Designing a minibinder against Cmr5

The target was the bacterial CRISPR type III-B/RAMP module-associated protein Cmr5.

Target sequence: MNNIEAVISKASFEIVKEKILDENQINKLLGILSTDGVYAMWVYAKSQKDIDEKKLLEKLKEILSIGKPLPNDNYDEYFQSVSEDLPKLLFLKQLLEKTLIYARYHARAMGD

Starting binder sequence: SSEEERRRQAKIIRKIIKIVEEPATIVQNAAKKVIKRIGKVQKEIKKSGGEEKKRLKKKLRKLLKRLFRLANVYSNLMMFKQELENML

A model of the two together, with the target as the first chain:
Amino acid sequence: MNNIEAVISKASFEIVKEKILDENQINKLLGILSTDGVYAMWVYAKSQKDIDEKKLLEKLKEILSIGKPLPNDNYDEYFQSVSEDLPKLLFLKQLLEKTLIYARYHARAMGD
Amino acid sequence: SSEEERRRQAKIIRKIIKIVEEPATIVQNAAKKVIKRIGKVQKEIKKSGGEEKKRLKKKLRKLLKRLFRLANVYSNLMMFKQELENML
Repeated sequence: MNNIEAVISKASFEIVKEKILDENQINKLLGILSTDGVYAMWVYAKSQKDIDEKKLLEKLKEILSIGKPLPNDNYDEYFQSVSEDLPKLLFLKQLLEKTLIYARYHARAMGD
Repeated sequence: SSEEERRRQAKIIRKIIKIVEEPATIVQNAAKKVIKRIGKVQKEIKKSGGEEKKRLKKKLRKLLKRLFRLANVYSNLMMFKQELENML
């Protein structure tokens, strides 16, 4: 199993390098994640036309799979399932927060 | 003795931990019910249009906020339980 810190670092860097999220989008997702939780953040990302949720999910795939196996292409089912396991949901929230915080650092560095 | 007092205190703390576990289970079960309602509303949204779809999206947002509040209650109970366990 890969080091979890390395998985987070890779995901955070690639999200910004491939321009999947910019700093404003990262700040918005962090805000929703903090106030409304993981499932709400996902519903928001899916609703935004300027966010390519499929590309975002591909970068987050290893993080999402730590708690539960990913179903093929049915991420609504995944988020429903992981939300039923509150300890795993809370752990996932922490991992996603860290990933987005690191991505924000990368976005700021690249936005020079 | 000092050792007897520590054992007595630990016994009390373990009883309090057991009391905390019951509401944690209740909150988990409530969250599962909310998730089932979320799933049903999402399916209805896919079949709907117009004003009905807007109304269902508002309902979905309310259910998602309720799920988050339940997760926060659970987190607070587990933090309290952990503080008690650290005293043992």

Every structure and outcome described here came from computer prediction, and none was measured in a laboratory.

The first trial swapped the binder's Ile35 to Val, and was predicted to improve binding greatly. The starting design had no convincing placement on the target. With valine at this position in its first helix, the binder settled into place, with the new side chain against the target's Gln80, Ser83 and Glu84. Valine is isoleucine minus one methylene group, so a plausible reading is that this spot suited a compact, nonpolar side chain and had little room to spare. This design became the incumbent, the best so far and the basis for further swaps.

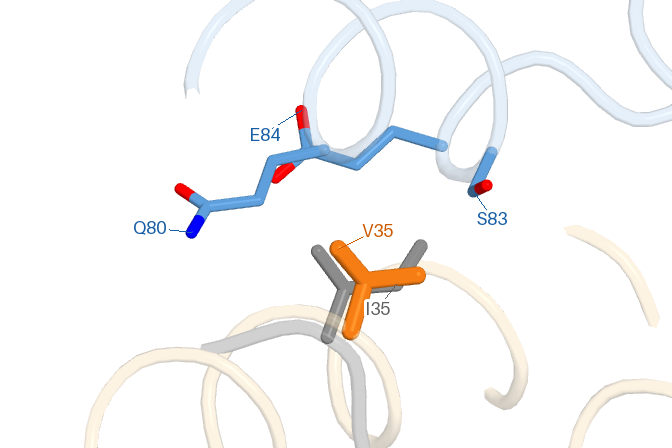
Ile35 to Val beside the target's Gln80, Ser83 and Glu84, with the old side chain in gray, the new one in orange and target residues in blue. Here and below, any dashes link polar atoms that lie close in one sampled model; the text goes by what most predictions agree on, which may be fewer bonds.

The second trial changed Glu22 to Lys, Pro23 to Gly and Gln42 to Leu, which together were expected to enhance affinity. Positions 22 and 23 had no lasting contact with the target before or after. Gln42 had both hydrogen-bonded to and rested against the target's Tyr39, and leucine kept only the packing. An aromatic ring is a good partner for leucine, though the other two swaps could have contributed by altering the binder's own shape. All three were carried forward.

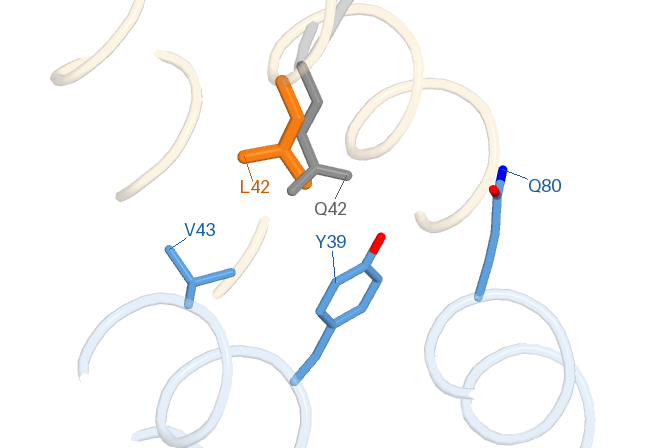
Gln42 to Leu, with the target's Tyr39, Val43 and Gln80.

In the third trial, Leu60 to Ala left predicted binding essentially unchanged. This leucine, in the binder's second helix, had only grazed the target's Val43, so alanine gave up little by losing touch. Elsewhere, the binder's Lys36 and Lys46 formed salt bridges with the target's Glu84 and Asp76, without any net benefit. The incumbent stayed.

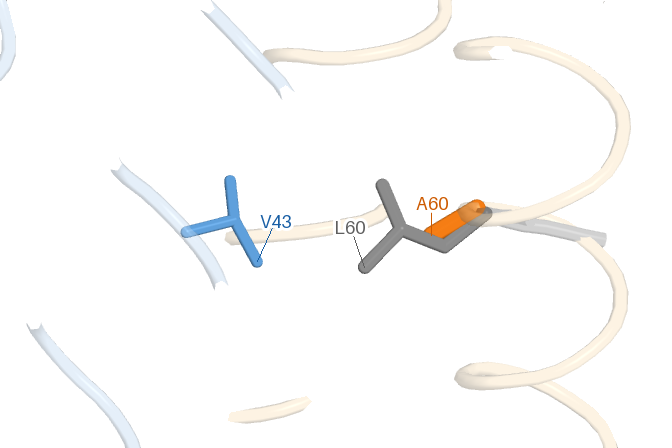
Leu60 to Ala, near the target's Val43.

The fourth trial paired Gln28 to Asn with Lys65 to His, and affinity was expected to stay about the same. Like glutamine, the shorter asparagine hydrogen-bonded to the target's backbone at Glu84 and Leu86 and lay against Leu86, although it no longer packed on Asp85. Histidine replaced the lysine's salt bridge and packing at the target's Asp36 with a hydrogen bond. Both swaps thus preserved a polar link, which may be why little changed. Neither was kept.

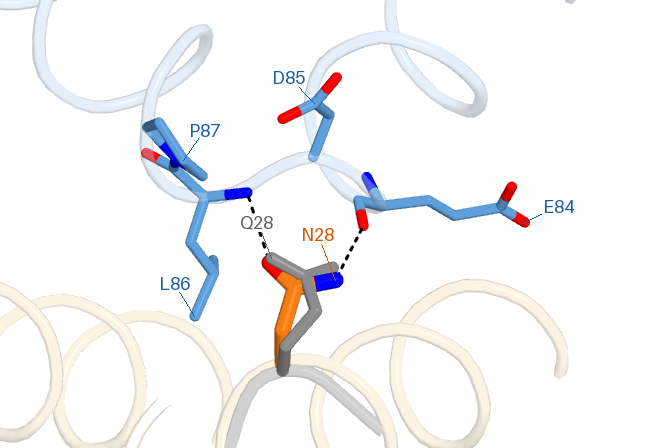
Gln28 to Asn, with the target's Glu84, Asp85, Leu86 and Pro87.

The fifth trial combined Lys32 to Ser, Leu42 to Ala and Leu67 to Thr. The predicted result was a severe impairment of binding. Serine hardly reached the target's Glu84, on which the long lysine had rested. The two leucines, one from each helix, had both packed against the target's Tyr39, and neither replacement held that contact. Uncovering the ring from two sides was a likely cost, but the three swaps could not be judged separately. The incumbent remained.

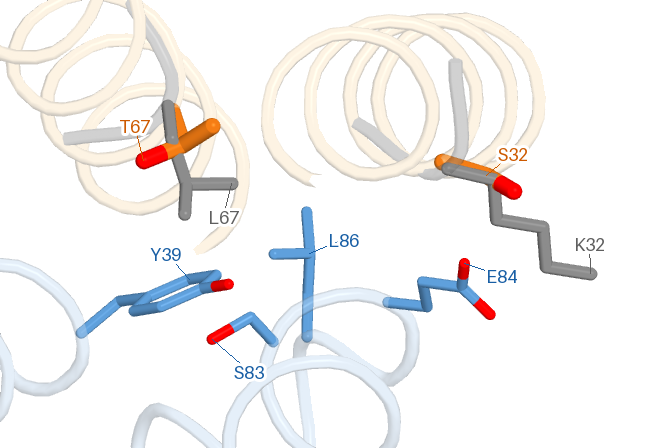
Leu67 to Thr and Lys32 to Ser, with the target's Tyr39, Ser83, Glu84 and Leu86.

The sixth trial, Val35 to Asn with Ile38 to Val and Ser75 to Gln, was expected to reduce affinity sharply. Asparagine formed hydrogen bonds with the target's Gln80, but of valine's packing partners it retained only Ser83. Positions 38 and 75 still met the target's Tyr39 and Leu90, respectively. Elsewhere, the binder's Phe68 reached the target's Lys93, while Gln28 lost its bond to the Leu86 backbone, Lys32 left Glu84 and Leu67 left Tyr39. The new hydrogen bonds apparently did not make up for a disturbed fit, and the swaps were dropped.

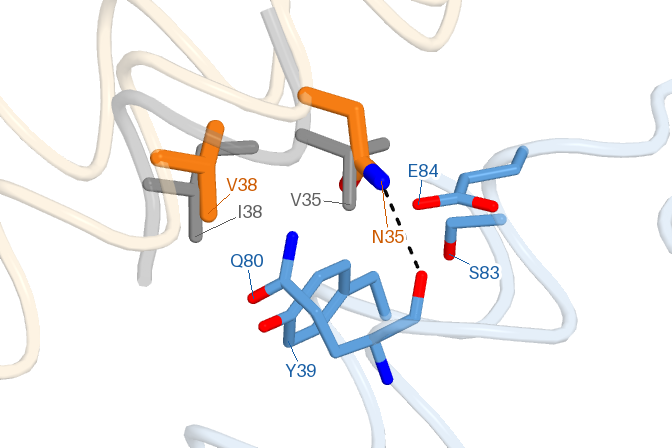
Val35 to Asn and Ile38 to Val, with the target's Tyr39, Gln80, Ser83 and Glu84.

The seventh trial changed only Lys36 to Arg, with no appreciable effect on predicted binding. The lysine had brushed the target's Gln80 and Glu84, whereas arginine made a salt bridge with Glu84. Charged groups give up favorable interactions with water when they pair, which may explain why this bridge added so little. The incumbent kept its lysine.

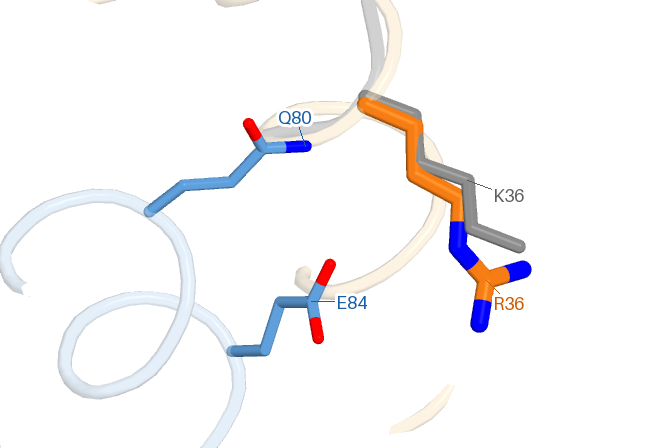
Lys36 to Arg, beside the target's Gln80 and Glu84.

In the eighth trial, Gln28 to Met and Lys36 to Met were predicted to impair binding severely. The binder no longer had a reliable position on the target, so only the old contacts offered clues. Methionine lacks the amide with which Gln28 had bonded to the target's backbone at Glu84 and Leu86, and it also removed the positive charge at binder position 36, near Glu84. Either loss could have mattered, and both swaps were discarded.

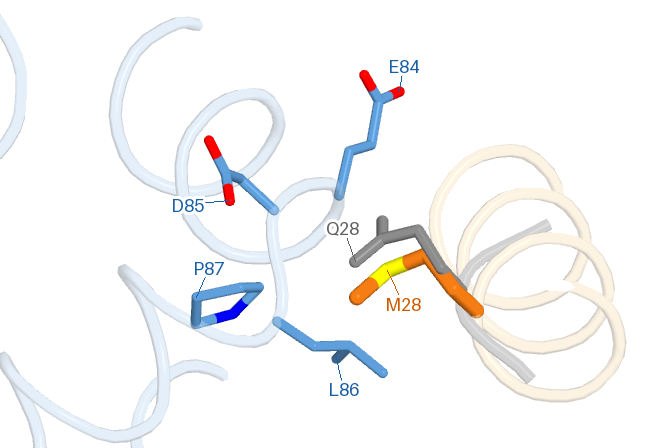
Gln28 to Met, laid onto the earlier design's pose, with the target's Glu84, Asp85, Leu86 and Pro87.

The ninth trial brought together Val27 to Ala, Phe68 to Trp and Ala71 to Pro, and a large reduction in affinity was expected. Position 27 skimmed the target's Leu86 either way. Phe68 had lain along the target's Ser34, Thr35, Asp36 and Gly37, but the larger tryptophan gave up the first two and reached Lys93. Proline gained packing on the target's Leu86, Leu89 and Leu90, where alanine had made only light contact. However, proline cannot donate the backbone hydrogen bond a helix needs, so a strained second helix, a displaced ring or both may have outweighed that gain. The incumbent stood.

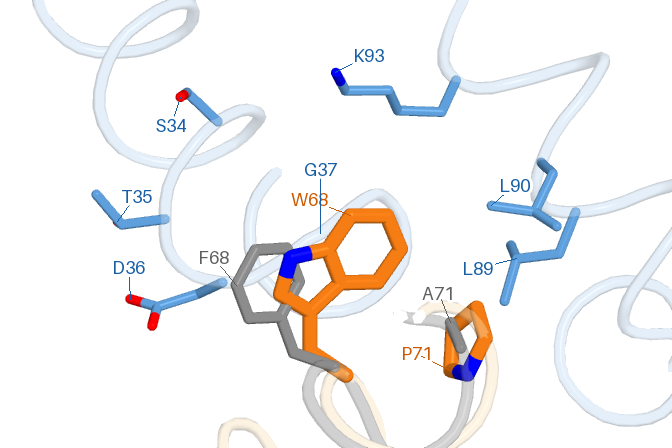
Phe68 to Trp and Ala71 to Pro, with the target's Ser34, Thr35, Asp36, Gly37, Leu89, Leu90 and Lys93.

The tenth trial swapped Gln28 to Asn and Gly39 to Ala, a pair predicted to improve binding. Asn28 again kept the bonds to the target's backbone. The binder's Gly39 had scarcely met the target's Tyr39 and Gln80, while alanine's methyl group packed against Gln80, and the binder's Lys36 gained a salt bridge with Glu84. Alanine also favors a helix more than glycine does. Since Asn28 had brought no gain in the fourth trial, alanine was the likelier contributor, though it was not tested alone. This design became the incumbent, with both swaps.

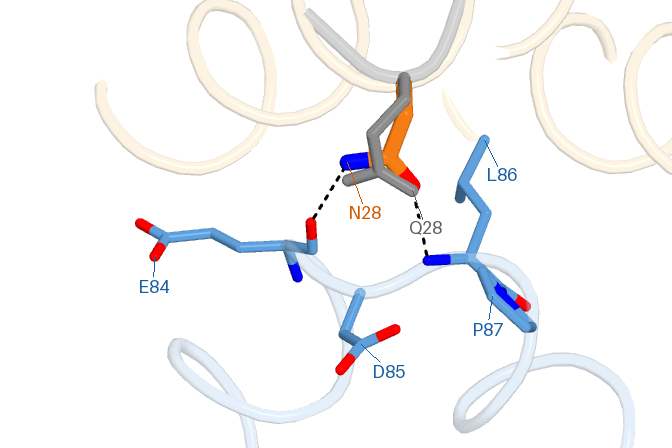
Gln28 to Asn, shown against the target's Glu84, Asp85, Leu86 and Pro87.

The eleventh trial changed Asn28 to Gln, Val35 to Ile and Leu42 to Gln, and was expected to reduce affinity substantially. All three restored starting residues. Ile35 touched the same target residues as valine, but Gln28 made no bonds to the target's backbone, the Lys36 salt bridge broke and the binder's Ala39 left Gln80. Gln42 hydrogen-bonded to the target's Tyr39 and Gln80 but lost Val43, which Leu42 reached in the incumbent. The binder's Leu64 and Phe68 picked up the target's Val43 and Lys93, respectively. Since Gln28 had made its bonds when position 35 was valine, the bulkier isoleucine may have nudged the helix out of place. The incumbent was retained.

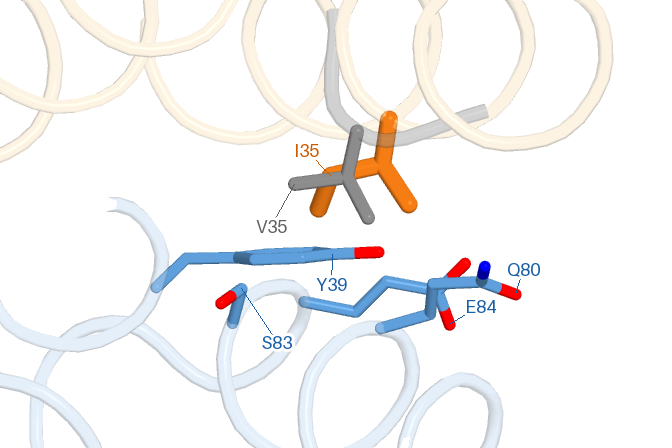
Val35 to Ile, with the target's Tyr39, Gln80, Ser83 and Glu84.

For the twelfth trial, Lys32 to Asn, Ala39 to Leu and Ala71 to Asn, the prediction was heavily impaired binding. No dependable bound arrangement emerged. The lysine had rested on the target's Glu84, Ala39 on Gln80, and Ala71 lightly on Leu86 and Leu90. Leucine may have crowded a space that suited alanine, while the asparagines shortened one contact and put a polar group beside a greasy patch. None of the swaps was adopted.

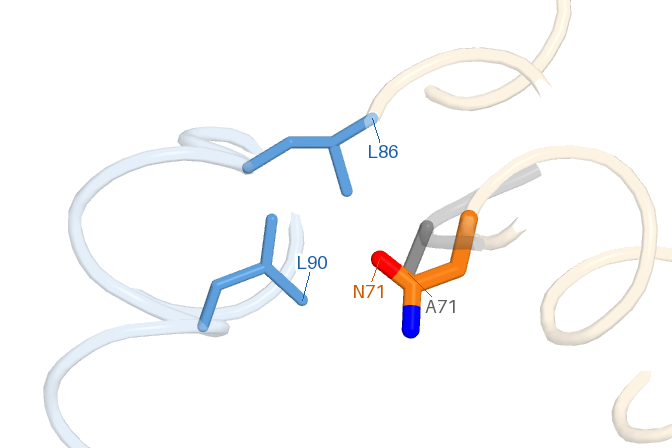
Ala71 to Asn, laid onto the earlier design's pose, with the target's Leu86 and Leu90.

The thirteenth trial made the swaps Val35 to Ile, Leu42 to Val and Leu67 to Tyr. Affinity was expected to fall steeply, and again the binder found no trustworthy placement. Isoleucine had already proved unfavorable beside the target's Gln80, Ser83 and Glu84. The other swaps replaced both leucines that packed on the target's Tyr39, one with a shorter side chain and one with a bulky ring, so their effects could not be separated from that of Ile35. The incumbent held.

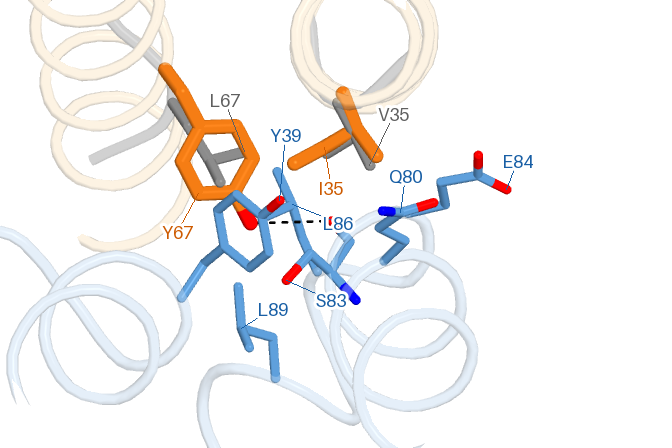
Val35 to Ile and Leu67 to Tyr, with the target's Tyr39, Gln80, Ser83, Glu84, Leu86 and Leu89.

In the fourteenth trial, Ala39 to His, Ala71 to Glu and Ser75 to Glu were predicted to impair binding greatly. Histidine kept the packing on the target's Gln80 and added a hydrogen bond, yet the binder's Asn28 and Lys36 both lost their polar links to Glu84. Glu71 lay against the target's Leu89, and Glu75 only grazed Leu90, on which serine had packed. Negative charges are poor partners for leucines, and the larger histidine may also have shifted the first helix. The swaps were set aside.

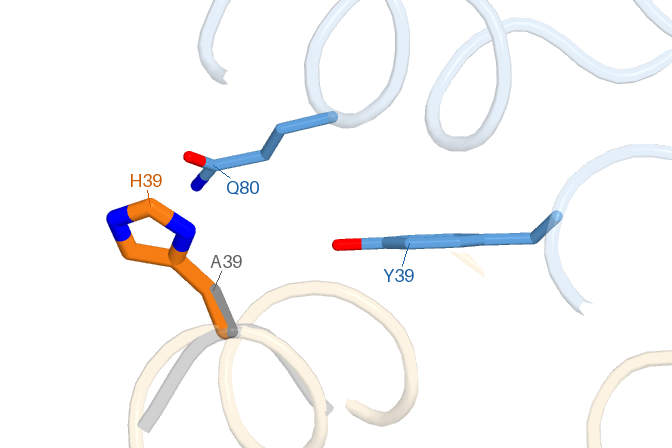
The binder's Ala39 to His, with the target's Tyr39 and Gln80.

The fifteenth trial, Val35 to Thr with Leu64 to Ile, was expected to reduce affinity by a wide margin. Threonine has nearly valine's shape, with a hydroxyl in place of a methyl. It kept the same packing partners and added hydrogen bonds with the target's Gln80 and Ser83, while Ile64 still met the target's Tyr39 and Ala40. Nearby, however, Asn28 and Lys36 lost their polar links to Glu84, and the binder's Ala39 came away from Gln80. The contacts did not reveal which swap was responsible, though polar bonding at position 35 again coincided with losses around it. The incumbent was unchanged.

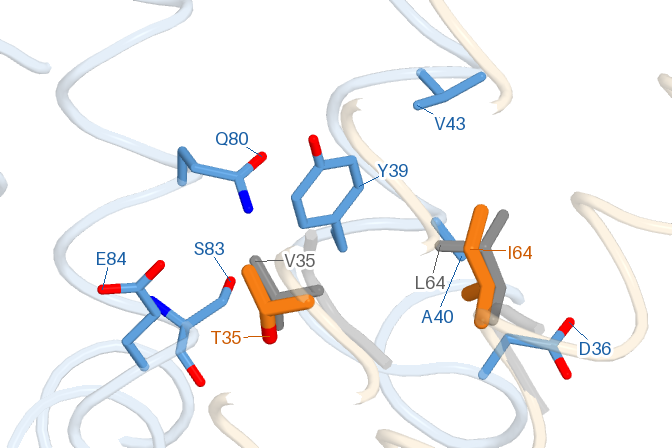
Val35 to Thr and Leu64 to Ile, with the target's Asp36, Tyr39, Ala40, Val43, Gln80, Ser83 and Glu84.

The sixteenth trial combined Ala31 to Ile, Leu42 to Val and Tyr74 to Thr, for a large predicted impairment of binding. The complex could not be modelled with confidence. Ala31 had packed on the target's Leu86, Tyr74 on Leu86 and Pro87, and Leu42 on Tyr39 and Val43. Isoleucine may have crowded Leu86, while the two smaller replacements probably left nonpolar surface uncovered. These swaps were rejected too.

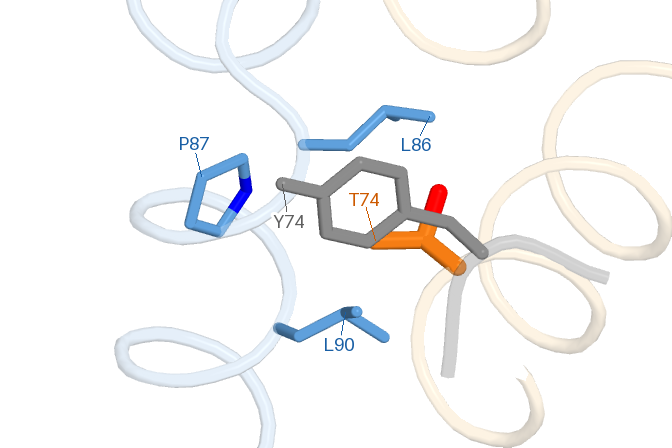
Tyr74 to Thr, laid onto the earlier design's pose, with the target's Leu86, Pro87 and Leu90.

The best design overall was the one from the tenth trial. It carried Glu22 to Lys, Pro23 to Gly, Gln28 to Asn, Ile35 to Val, Gly39 to Ala and Gln42 to Leu. Its interface was modelled with confidence, and it was predicted to bind far better than the starting design.

Final binder sequence: SSEEERRRQAKIIRKIIKIVEKGATIVNNAAKKVVKRIAKVLKEIKKSGGEEKKRLKKKLRKLLKRLFRLANVYSNLMMFKQELENML

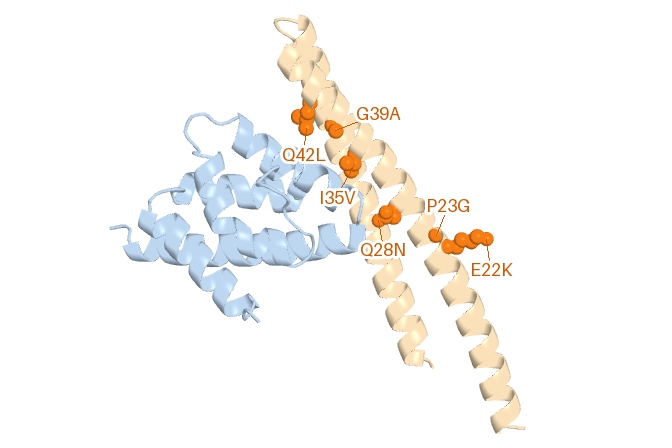
The whole final complex, with the target in pale blue, the binder in pale orange and the side chains that differ from the start as orange spheres.

Against Cmr5, the predictions favored a close fit along the target's Gln80, Ser83 and Glu84. The clearest preference was for valine over isoleucine at binder position 35, the only gain traced to a single swap. Around it, they favored alanine at 39, a long side chain such as lysine at 32, and an amide at 28 able to bond to the target's backbone at Glu84 and Leu86. Lysine and arginine served about equally at 36.

The rest of the favored interface relied mostly on nonpolar packing, with the evidence coming from combined swaps. The binder's Ile38, Leu42, Leu64 and Leu67 surrounded the target's Tyr39, and Phe68 covered the stretch from Ser34 to Gly37. The binder's Ala31 and Tyr74 met the target's Leu86, and Ser75 met Leu90. The predictions argued against larger or polar residues at 35, side chains bulkier than alanine at 31 and 39, trimming the leucines at 42 and 67, and proline or polar residues at 71. Extra hydrogen bonds and salt bridges offered no dependable predicted gain, especially when the surrounding fit was disturbed.